# Fitting a minibinder to mannose-6-phosphate isomerase

Target sequence: MGGLAQMDEVKAHVAHERDSEVEGWDGIVSWRTLLSADRTPTAGFTVGTAEIKAGSSVEGALHHHTHHEFYYFTSGNGSVYLDGVEEAVEPGAIVFVPGTMPHFVRNTGTETLCFLYAFATDEFAEVEYVFP

Starting binder sequence: GKVDKEKLREAIDRFAEELEREGQSSILAFILVIILKNRNKAILRRNLERIIERFEEEGLDEVAEALERVEEVLLQ

Predicted starting complex, target first:
């Protein structure tokens, strides 16, 4: 495990997103951390939900990280940039981003873009963003 | 140390204003994710210092200074 390791036992875990703290910045972006070893008795997956508001002049900065990531989109309309190609996404879309691939997510619609994100690592603190 | 939430809000608001003034508002959400979500201070420091340096290299000194203020509050 890179970074800070959880000292508690890894075990079965059940939770609901409504019980997780909403974090972020008003009117721009927010998220809820659902699985992360620093907060839940889990390993191997860092998972949360995120919301990107429309009309906030928000575009993701091009970045990469060593861990595999996927997105599952649940509401709104957006696009993902994947190593030179931009693909439209809509509710029901799943996107796998292999580690080290340059990417970003963008809200292209008029409603809030909502999605689940997941990293193949124990906790978010282990994700180091690299900017080309 | 414990982050002063009022000072952090003020620093982030100032940074957002500088980004807007320079026509760079599009990257604000991602930077906010970086500074508010990652709790590993060593990684956070490295990421912020790289971003600050990039702003300086692009001649966006006011933006860089505003982000330095955010870093100071966040990593005190």

The target is a mannose-6-phosphate isomerase from unclassified Actinomycetes, possibly a single domain of it. The 76-residue binder lays its second helix across target Trp25, Ile28, Trp31, His63 and Phe131. Its first helix also reaches target Trp25, while its third follows the target's tail, from Ala125 to Pro132.

All structures and binding effects here are computed, not measured, and may be mistaken. Each trial mutates the incumbent, the best design so far. Residues belong to the binder unless marked as the target's.

## The target's Glu59 loop and tail

Q: True or false: p.Ser26Gly, p.Ile27Met and p.Ile43Gln together would boost predicted affinity.

A: False; predicted affinity stays about level. Ser26 makes a backbone hydrogen bond with target Glu59, whereas Gly26 only grazes that loop. Met27 settles against target Gly60, and position 43 keeps its packing with target Glu128 but loses target Ala125. Gains and losses may cancel, and the starting design stays.

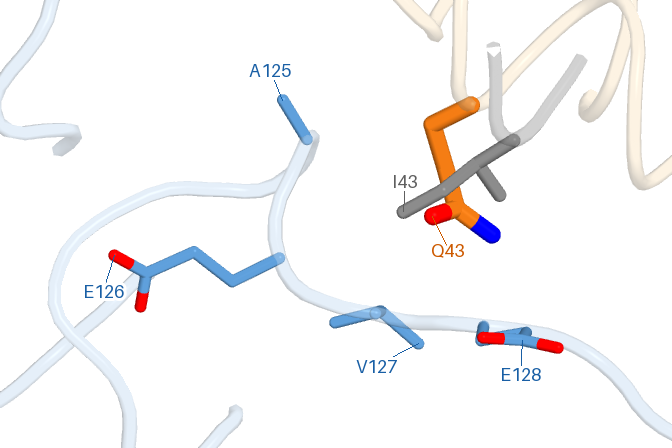
Here p.Ile43Gln appears with the old side chain in gray, the new in orange, and target Ala125 through Glu128 in blue. Dashes in these pictures mark polar contacts in a single prediction; only those that persist from model to model count as bonds in the text.

Q: What is your best estimate: do p.Ser26Gly and p.Ile43Gln by themselves strengthen, weaken or preserve binding?

A: They roughly preserve it, by this prediction. Position 26 moves its backbone hydrogen bond from target Glu59 to target Ser57. Gln43 replaces isoleucine's packing with a hydrogen bond to the backbone of target Ala125. Neither mutation is kept.

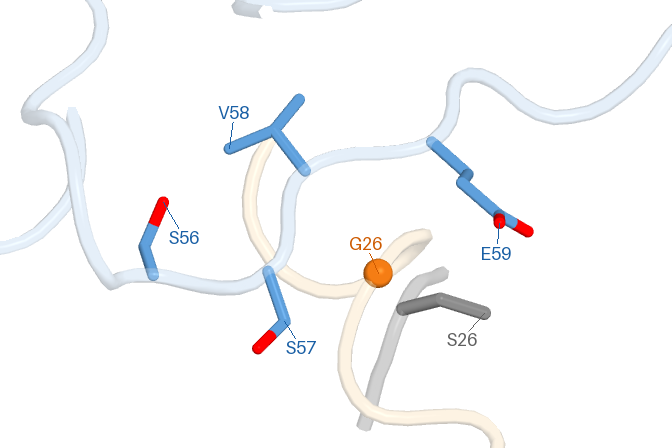
Mutation p.Ser26Gly is shown beside target Ser56 through Glu59.

Q: Can you tell me whether p.Ile27Asp with p.Arg50Asn improves or worsens binding?

A: Neither; the prediction looks neutral. Position 27 only brushes the target with either side chain. Asn50 gives up arginine's salt bridge to target Glu128, and Arg54 releases target Pro132, but Asn47 gains a hydrogen bond to the backbone of target Tyr129, perhaps compensating. The incumbent is unchanged.

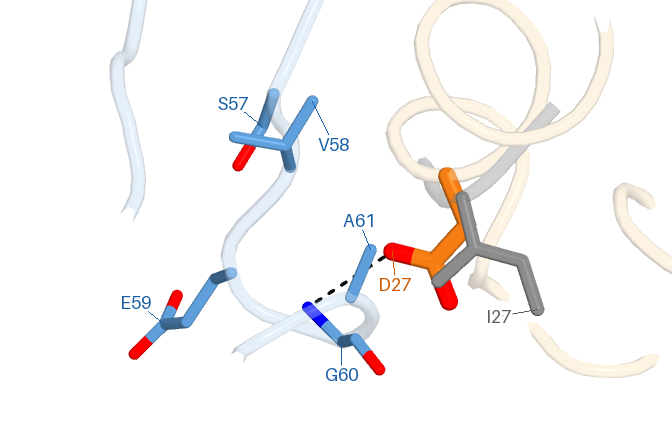
Mutation p.Ile27Asp is shown with target Ser57 through Ala61.

## Around target Trp31 and Ala125

Q: What do p.Lys37Ile and p.Ile43Phe do to binding?

A: They weaken predicted binding and are dropped. In the incumbent, Lys37 ends helix 2, lying against target Trp31 and Phe124 and hydrogen bonding to target Tyr117, while Ile43 rests on target Ala125 and Glu128. Isoleucine lacks lysine's reach and polar tip, and phenylalanine adds bulk. Either could matter, but the variant cannot be placed reliably.

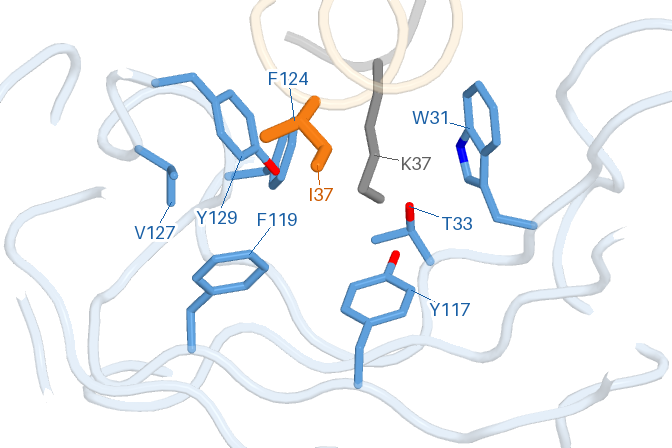
Mutation p.Lys37Ile is overlaid on the incumbent's pose, near target Trp31, Tyr117 and Phe124.

Q: Give a verdict on p.Val33Ser with p.Ile43Gln: tighter, looser or the same binding?

A: Tighter, as modelled, and both enter the incumbent. In helix 2, Val33 touches target Val29 and Trp31; the smaller Ser33 keeps only the tryptophan. Gln43 retains isoleucine's packing and adds a hydrogen bond to the backbone of target Ala125, while Asn47 gains one to target Tyr129. Amides plausibly suit this exposed backbone, though neither mutation is tested alone.

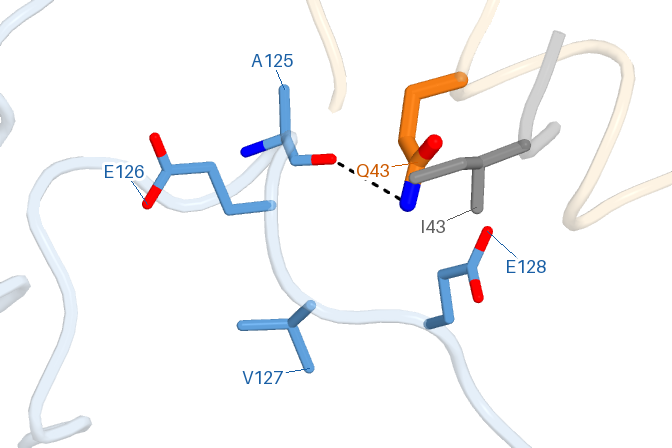
Mutation p.Ile43Gln is shown alongside target Ala125 through Glu128.

Q: True or false: combining p.Ile27Tyr, p.Arg39Trp and p.Asn47Lys would raise predicted affinity.

A: False; predicted affinity falls sharply, and the incumbent stands. The mutations replace Ile27 against target Gly60 and Ala61, the loop residue Arg39 that pairs with target Glu23, and Asn47, which hydrogen bonds to the tail's backbone. No dependable bound structure emerges, so the damage cannot be apportioned.

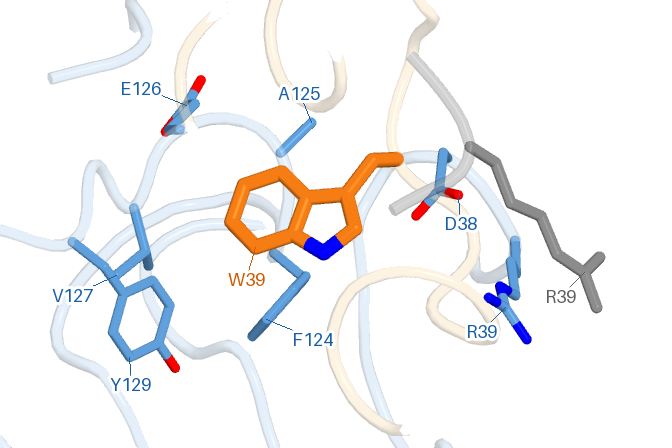
Mutation p.Arg39Trp is superimposed on the incumbent's pose, near target Asp38, Arg39 and Phe124.

## Target Tyr129, Phe131 and their neighbors

Q: By your best estimate, do p.Ser26Gly, p.Arg50Asn and p.Arg54Tyr strengthen, weaken or preserve binding?

A: They strengthen it, by this prediction, and all three carry forward. In helix 3, Asn50 exchanges a salt bridge for hydrogen bonds to target Glu128 and the backbone of target Tyr129. Tyr54 trades a hydrogen bond with target Pro132 for packing against target Phe131, a natural partner for an aromatic ring. Gly26 loses serine's contact with target Ser57. The credit belongs to the combination.

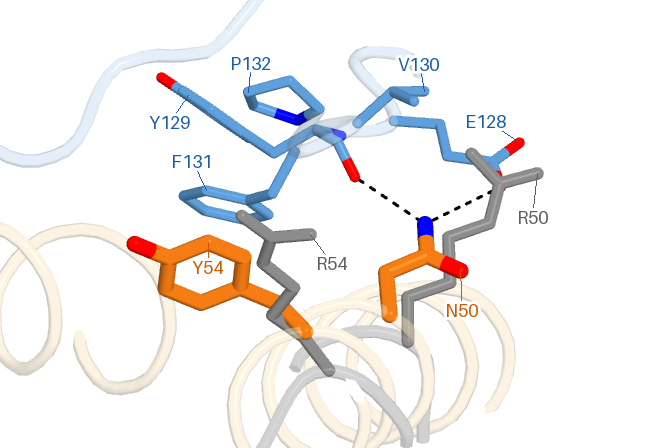
Mutations p.Arg50Asn and p.Arg54Tyr are shown along target Glu128 through Pro132.

Q: Can you tell me whether p.Phe30Leu with p.Ile51Ala improves or worsens binding?

A: The pair worsens predicted binding and is discarded. From helix 2, Phe30 spans target Ala61, His63, Tyr129 and Phe131; Leu30 holds only the histidine. Ala51 still meets target Phe131, with less surface to offer than isoleucine. Thinner hydrophobic packing is the likely cost.

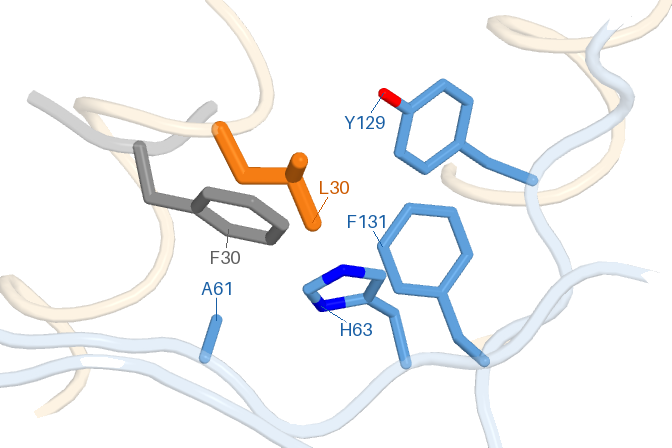
Mutation p.Phe30Leu is shown among target Ala61, His63, Tyr129 and Phe131.

Q: What does p.Asn47Ile do to binding?

A: It greatly weakens predicted binding, so Asn47 stays. This helix 3 asparagine hydrogen bonds to the backbone of target Val127 and Tyr129. Isoleucine's side chain cannot, and merely skims them. Asn50 also loses its bond to target Glu128. As a lone mutation, this is good evidence that the tail favors a polar partner here.

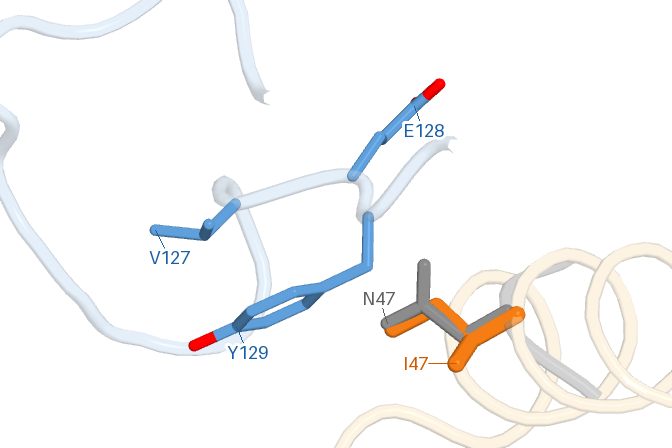
Mutation p.Asn47Ile is shown next to target Val127, Glu128 and Tyr129.

## Helix 2 and the binder's periphery

Q: Your verdict on p.Ile27Arg, p.Leu32Phe and p.Ser33Val: tighter, looser or the same?

A: Much looser in the prediction, and none is kept. The incumbent sets Ile27 against target Gly60 and Ala61, Leu32 against target Trp25 and Ile28, and Ser33 against target Trp31. The variant's placement is uncertain. Because the starting design accommodates Val33, the new charge at 27 or bulk at 32 seems more suspect.

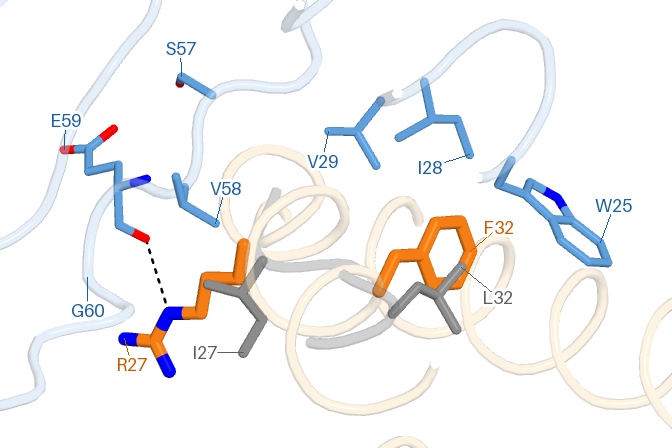
Mutations p.Ile27Arg and p.Leu32Phe are shown with target Trp25, Ile28, Val29 and Ser57 through Gly60.

Q: True or false: p.Glu71Lys would boost predicted affinity.

A: True, predicted affinity goes up, and Lys71 joins the incumbent. Position 71 lies in helix 4 and has no lasting contact with the target before or after the charge reversal. The contacts do not explain this gain.

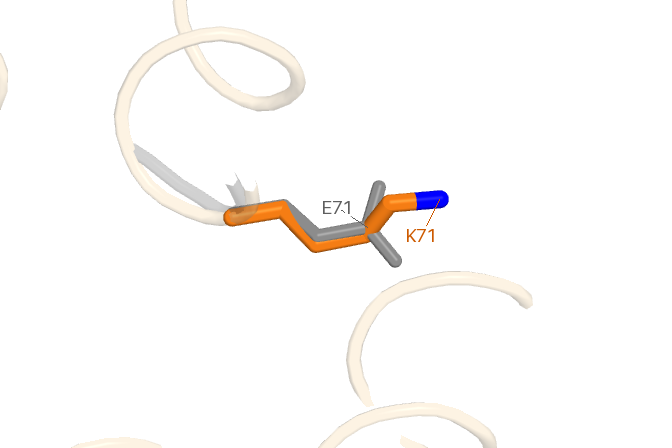
Mutation p.Glu71Lys is shown with no target residue near enough to draw.

Q: Would you estimate that p.Phe30Val strengthens, weakens or preserves binding?

A: It weakens it substantially, by this prediction, and Phe30 remains. Valine keeps target Tyr129 and Phe131 but loses target Ala61 and His63. Ile27 and Ile31 pick up contacts with target Phe131, apparently without making up the difference. Together with the leucine variant, this suggests that phenylalanine's broad ring bridges loop and tail as smaller side chains cannot.

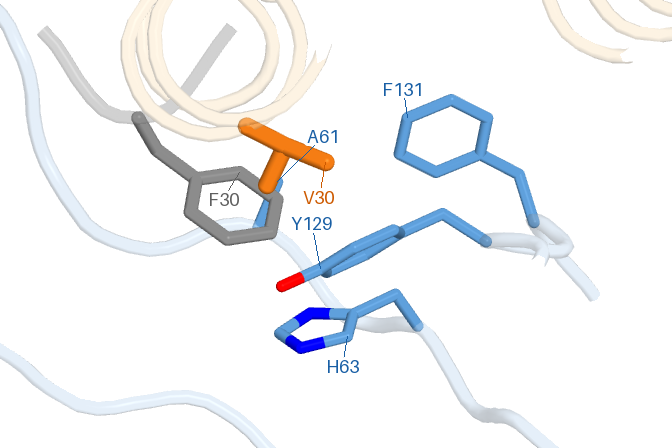
Mutation p.Phe30Val is shown amid target Ala61, His63, Tyr129 and Phe131.

## The edges of the site

Q: Can you tell me whether p.Arg39Glu with p.Glu57Arg improves or worsens binding?

A: The pair improves predicted binding, and both are adopted. Binder Arg39 pairs with target Glu23 but sits beside the positive target Arg39. Glu39 instead forms a salt bridge with that arginine, although it lies near the negative target Glu23 and Asp38. In helix 3, Glu57 has no steady partner, whereas Arg57 hydrogen bonds to the backbone of target Phe131 and Pro132. Either mutation, or both, could be responsible.

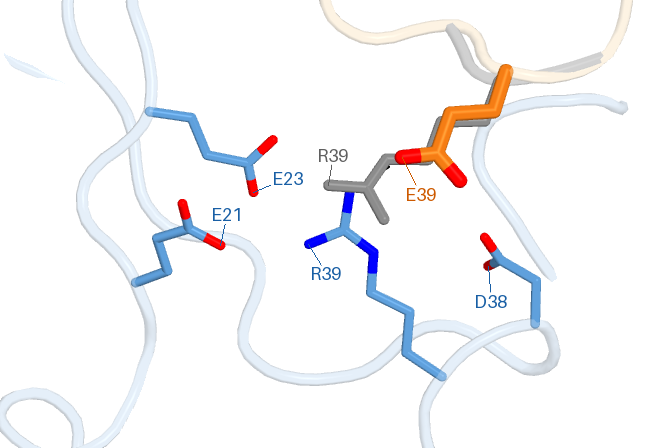
Mutation p.Arg39Glu is shown with target Glu21, Glu23, Asp38 and Arg39.

Q: What do p.Arg9Lys and p.Ala29Lys do to binding?

A: They weaken predicted binding severely, and both are dropped. In helix 1, Arg9 lies on target Trp25 and forms a salt bridge with target Asp26; Lys9 keeps neither contact despite its matching charge. Ala29 nestles against target Ile28 and Val29, while Lys29 leaves the valine and hydrogen bonds to target Ser56. Leu32 also loses target Ile28, hinting that the longer side chain disturbs nearby packing.

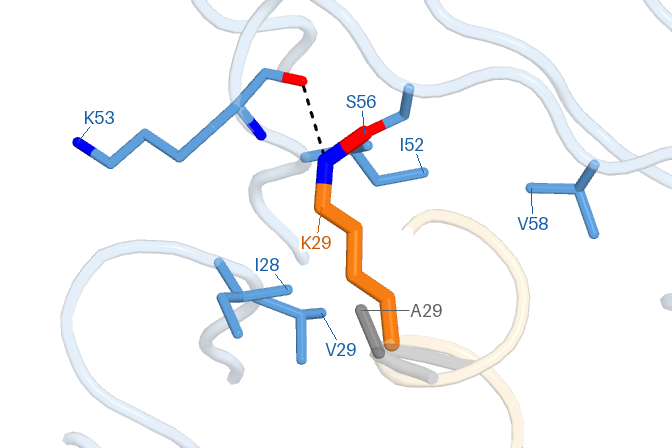
Mutation p.Ala29Lys is shown near target Ile28, Val29 and Ser56.

## Along helices 2 and 3

Q: Give a verdict on p.Asn40Met with p.Ile51Tyr: tighter, looser or the same?

A: Looser, as computed, so the incumbent holds. In the loop, Met40 touches target Ala125 as asparagine does. Tyr51 keeps isoleucine's contact with target Phe131 and adds a hydrogen bond to the backbone of target Gly60. However, Phe30 loses target Tyr129 and Phe131, so the added ring may crowd existing packing.

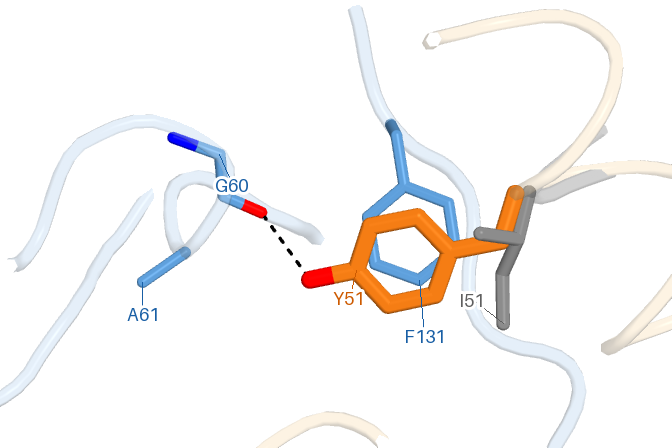
Mutation p.Ile51Tyr is shown beside target Gly60, Ala61 and Phe131.

Q: True or false: p.Arg46Ser with p.Asn47Glu would increase predicted affinity.

A: False; predicted affinity drops steeply, and neither is retained. Serine cannot reproduce Arg46's salt bridge with target Glu128. Glutamate lacks Asn47's hydrogen bond donor and would bring negative charge near that same target residue. This remains inference, since the variant has no trustworthy bound arrangement.

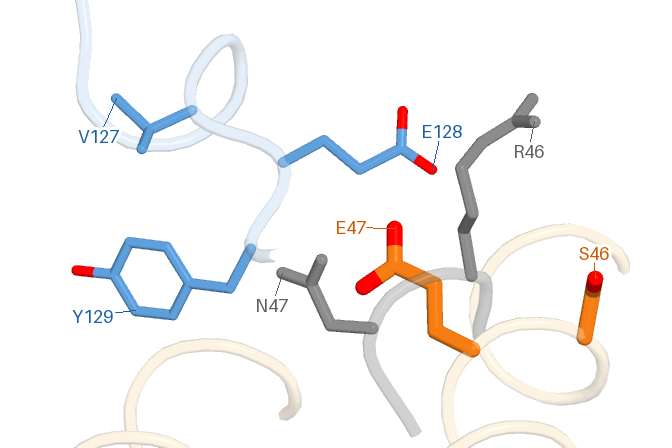
Mutations p.Arg46Ser and p.Asn47Glu are shown with target Val127 through Tyr129.

Q: What is your best estimate for p.Leu28Ser with p.Lys37Tyr: is binding strengthened, weakened or preserved?

A: Greatly weakened, by this prediction, leaving the incumbent in place. Ser28 loses leucine's hydrophobic contact with target Ile28. Tyr37 still meets target Trp31 but gives up lysine's packing with target Phe124 and hydrogen bond to target Tyr117. Losses at both ends of helix 2 may contribute.

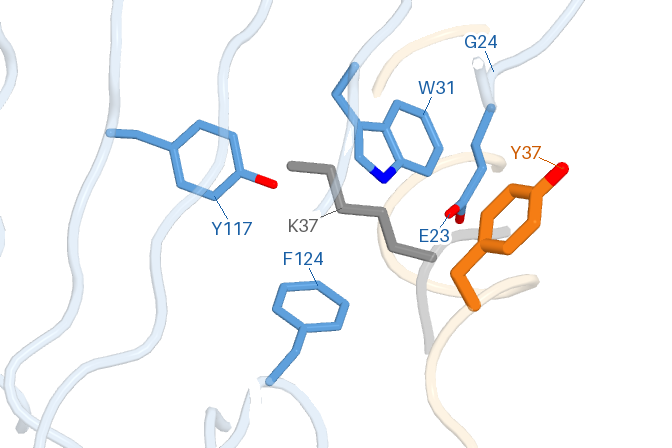
Mutation p.Lys37Tyr is shown near target Trp31, Tyr117 and Phe124.

Q: Can you tell me whether p.Ser33Met with p.Tyr54Ile improves or worsens binding?

A: The pair makes predicted binding far worse and is rejected. Ser33 lightly touches target Val29 and Trp31, where methionine may not fit, and Ile54 removes the ring resting on target Phe131 and Pro132. The modelled complex is too uncertain to confirm either explanation.

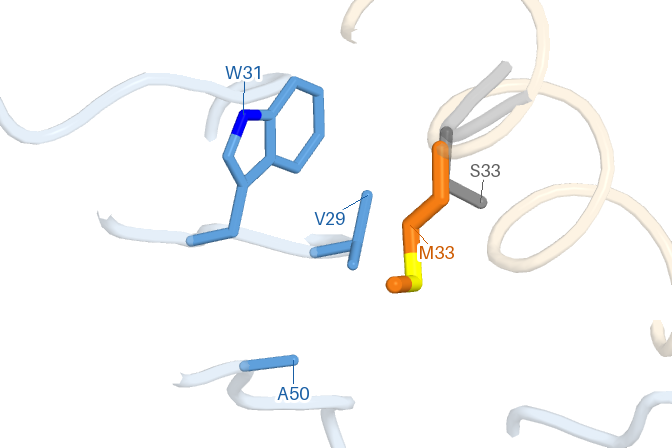
Mutation p.Ser33Met is shown with target Val29, Trp31 and Ala50.

## What this target wants from a binder

The best design carries p.Ser26Gly, p.Val33Ser, p.Arg39Glu, p.Ile43Gln, p.Arg50Asn, p.Arg54Tyr, p.Glu57Arg and p.Glu71Lys. It is predicted to bind far better than the start, with a confidently modelled interface.

Final binder sequence: GKVDKEKLREAIDRFAEELEREGQSGILAFILSIILKNENKAQLRRNLENIIEYFEREGLDEVAEALERVKEVLLQ

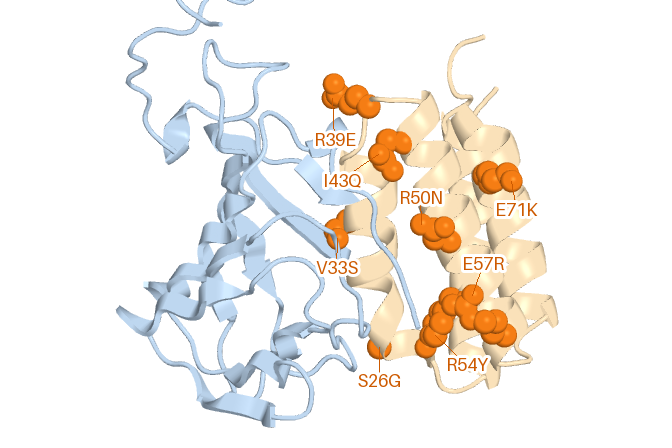
The final complex shows the target in pale blue and the binder in pale orange, with side chains that differ from the start as orange spheres.

The predictions favor a closely fitted helix 2, with aromatic Phe30 bridging target His63 and the tail. Leu28, Ala29 and Leu32 cover the patch around target Ile28, and Arg9 adds packing and a salt bridge at target Trp25 and Asp26. Combined mutations suggest keeping positions 29 and 33 small and retaining the long, polar-tipped Lys37.

Along the target's tail, the predictions favor side chains that hydrogen bond to backbone, most clearly Asn47, accompanied by Asn50 and Arg57. Arg46 complements target Glu128, and Tyr54 offers target Phe131 a ring. Glu39 is favored in company with Arg57, and Lys71 for reasons the contacts leave open.

The clearest things to avoid, by these predictions, are shrinking Phe30 and making position 47 hydrophobic. Designs with charge at 47, or extra bulk at 29, 32, 33 or 51, also fare worse, though always alongside other mutations.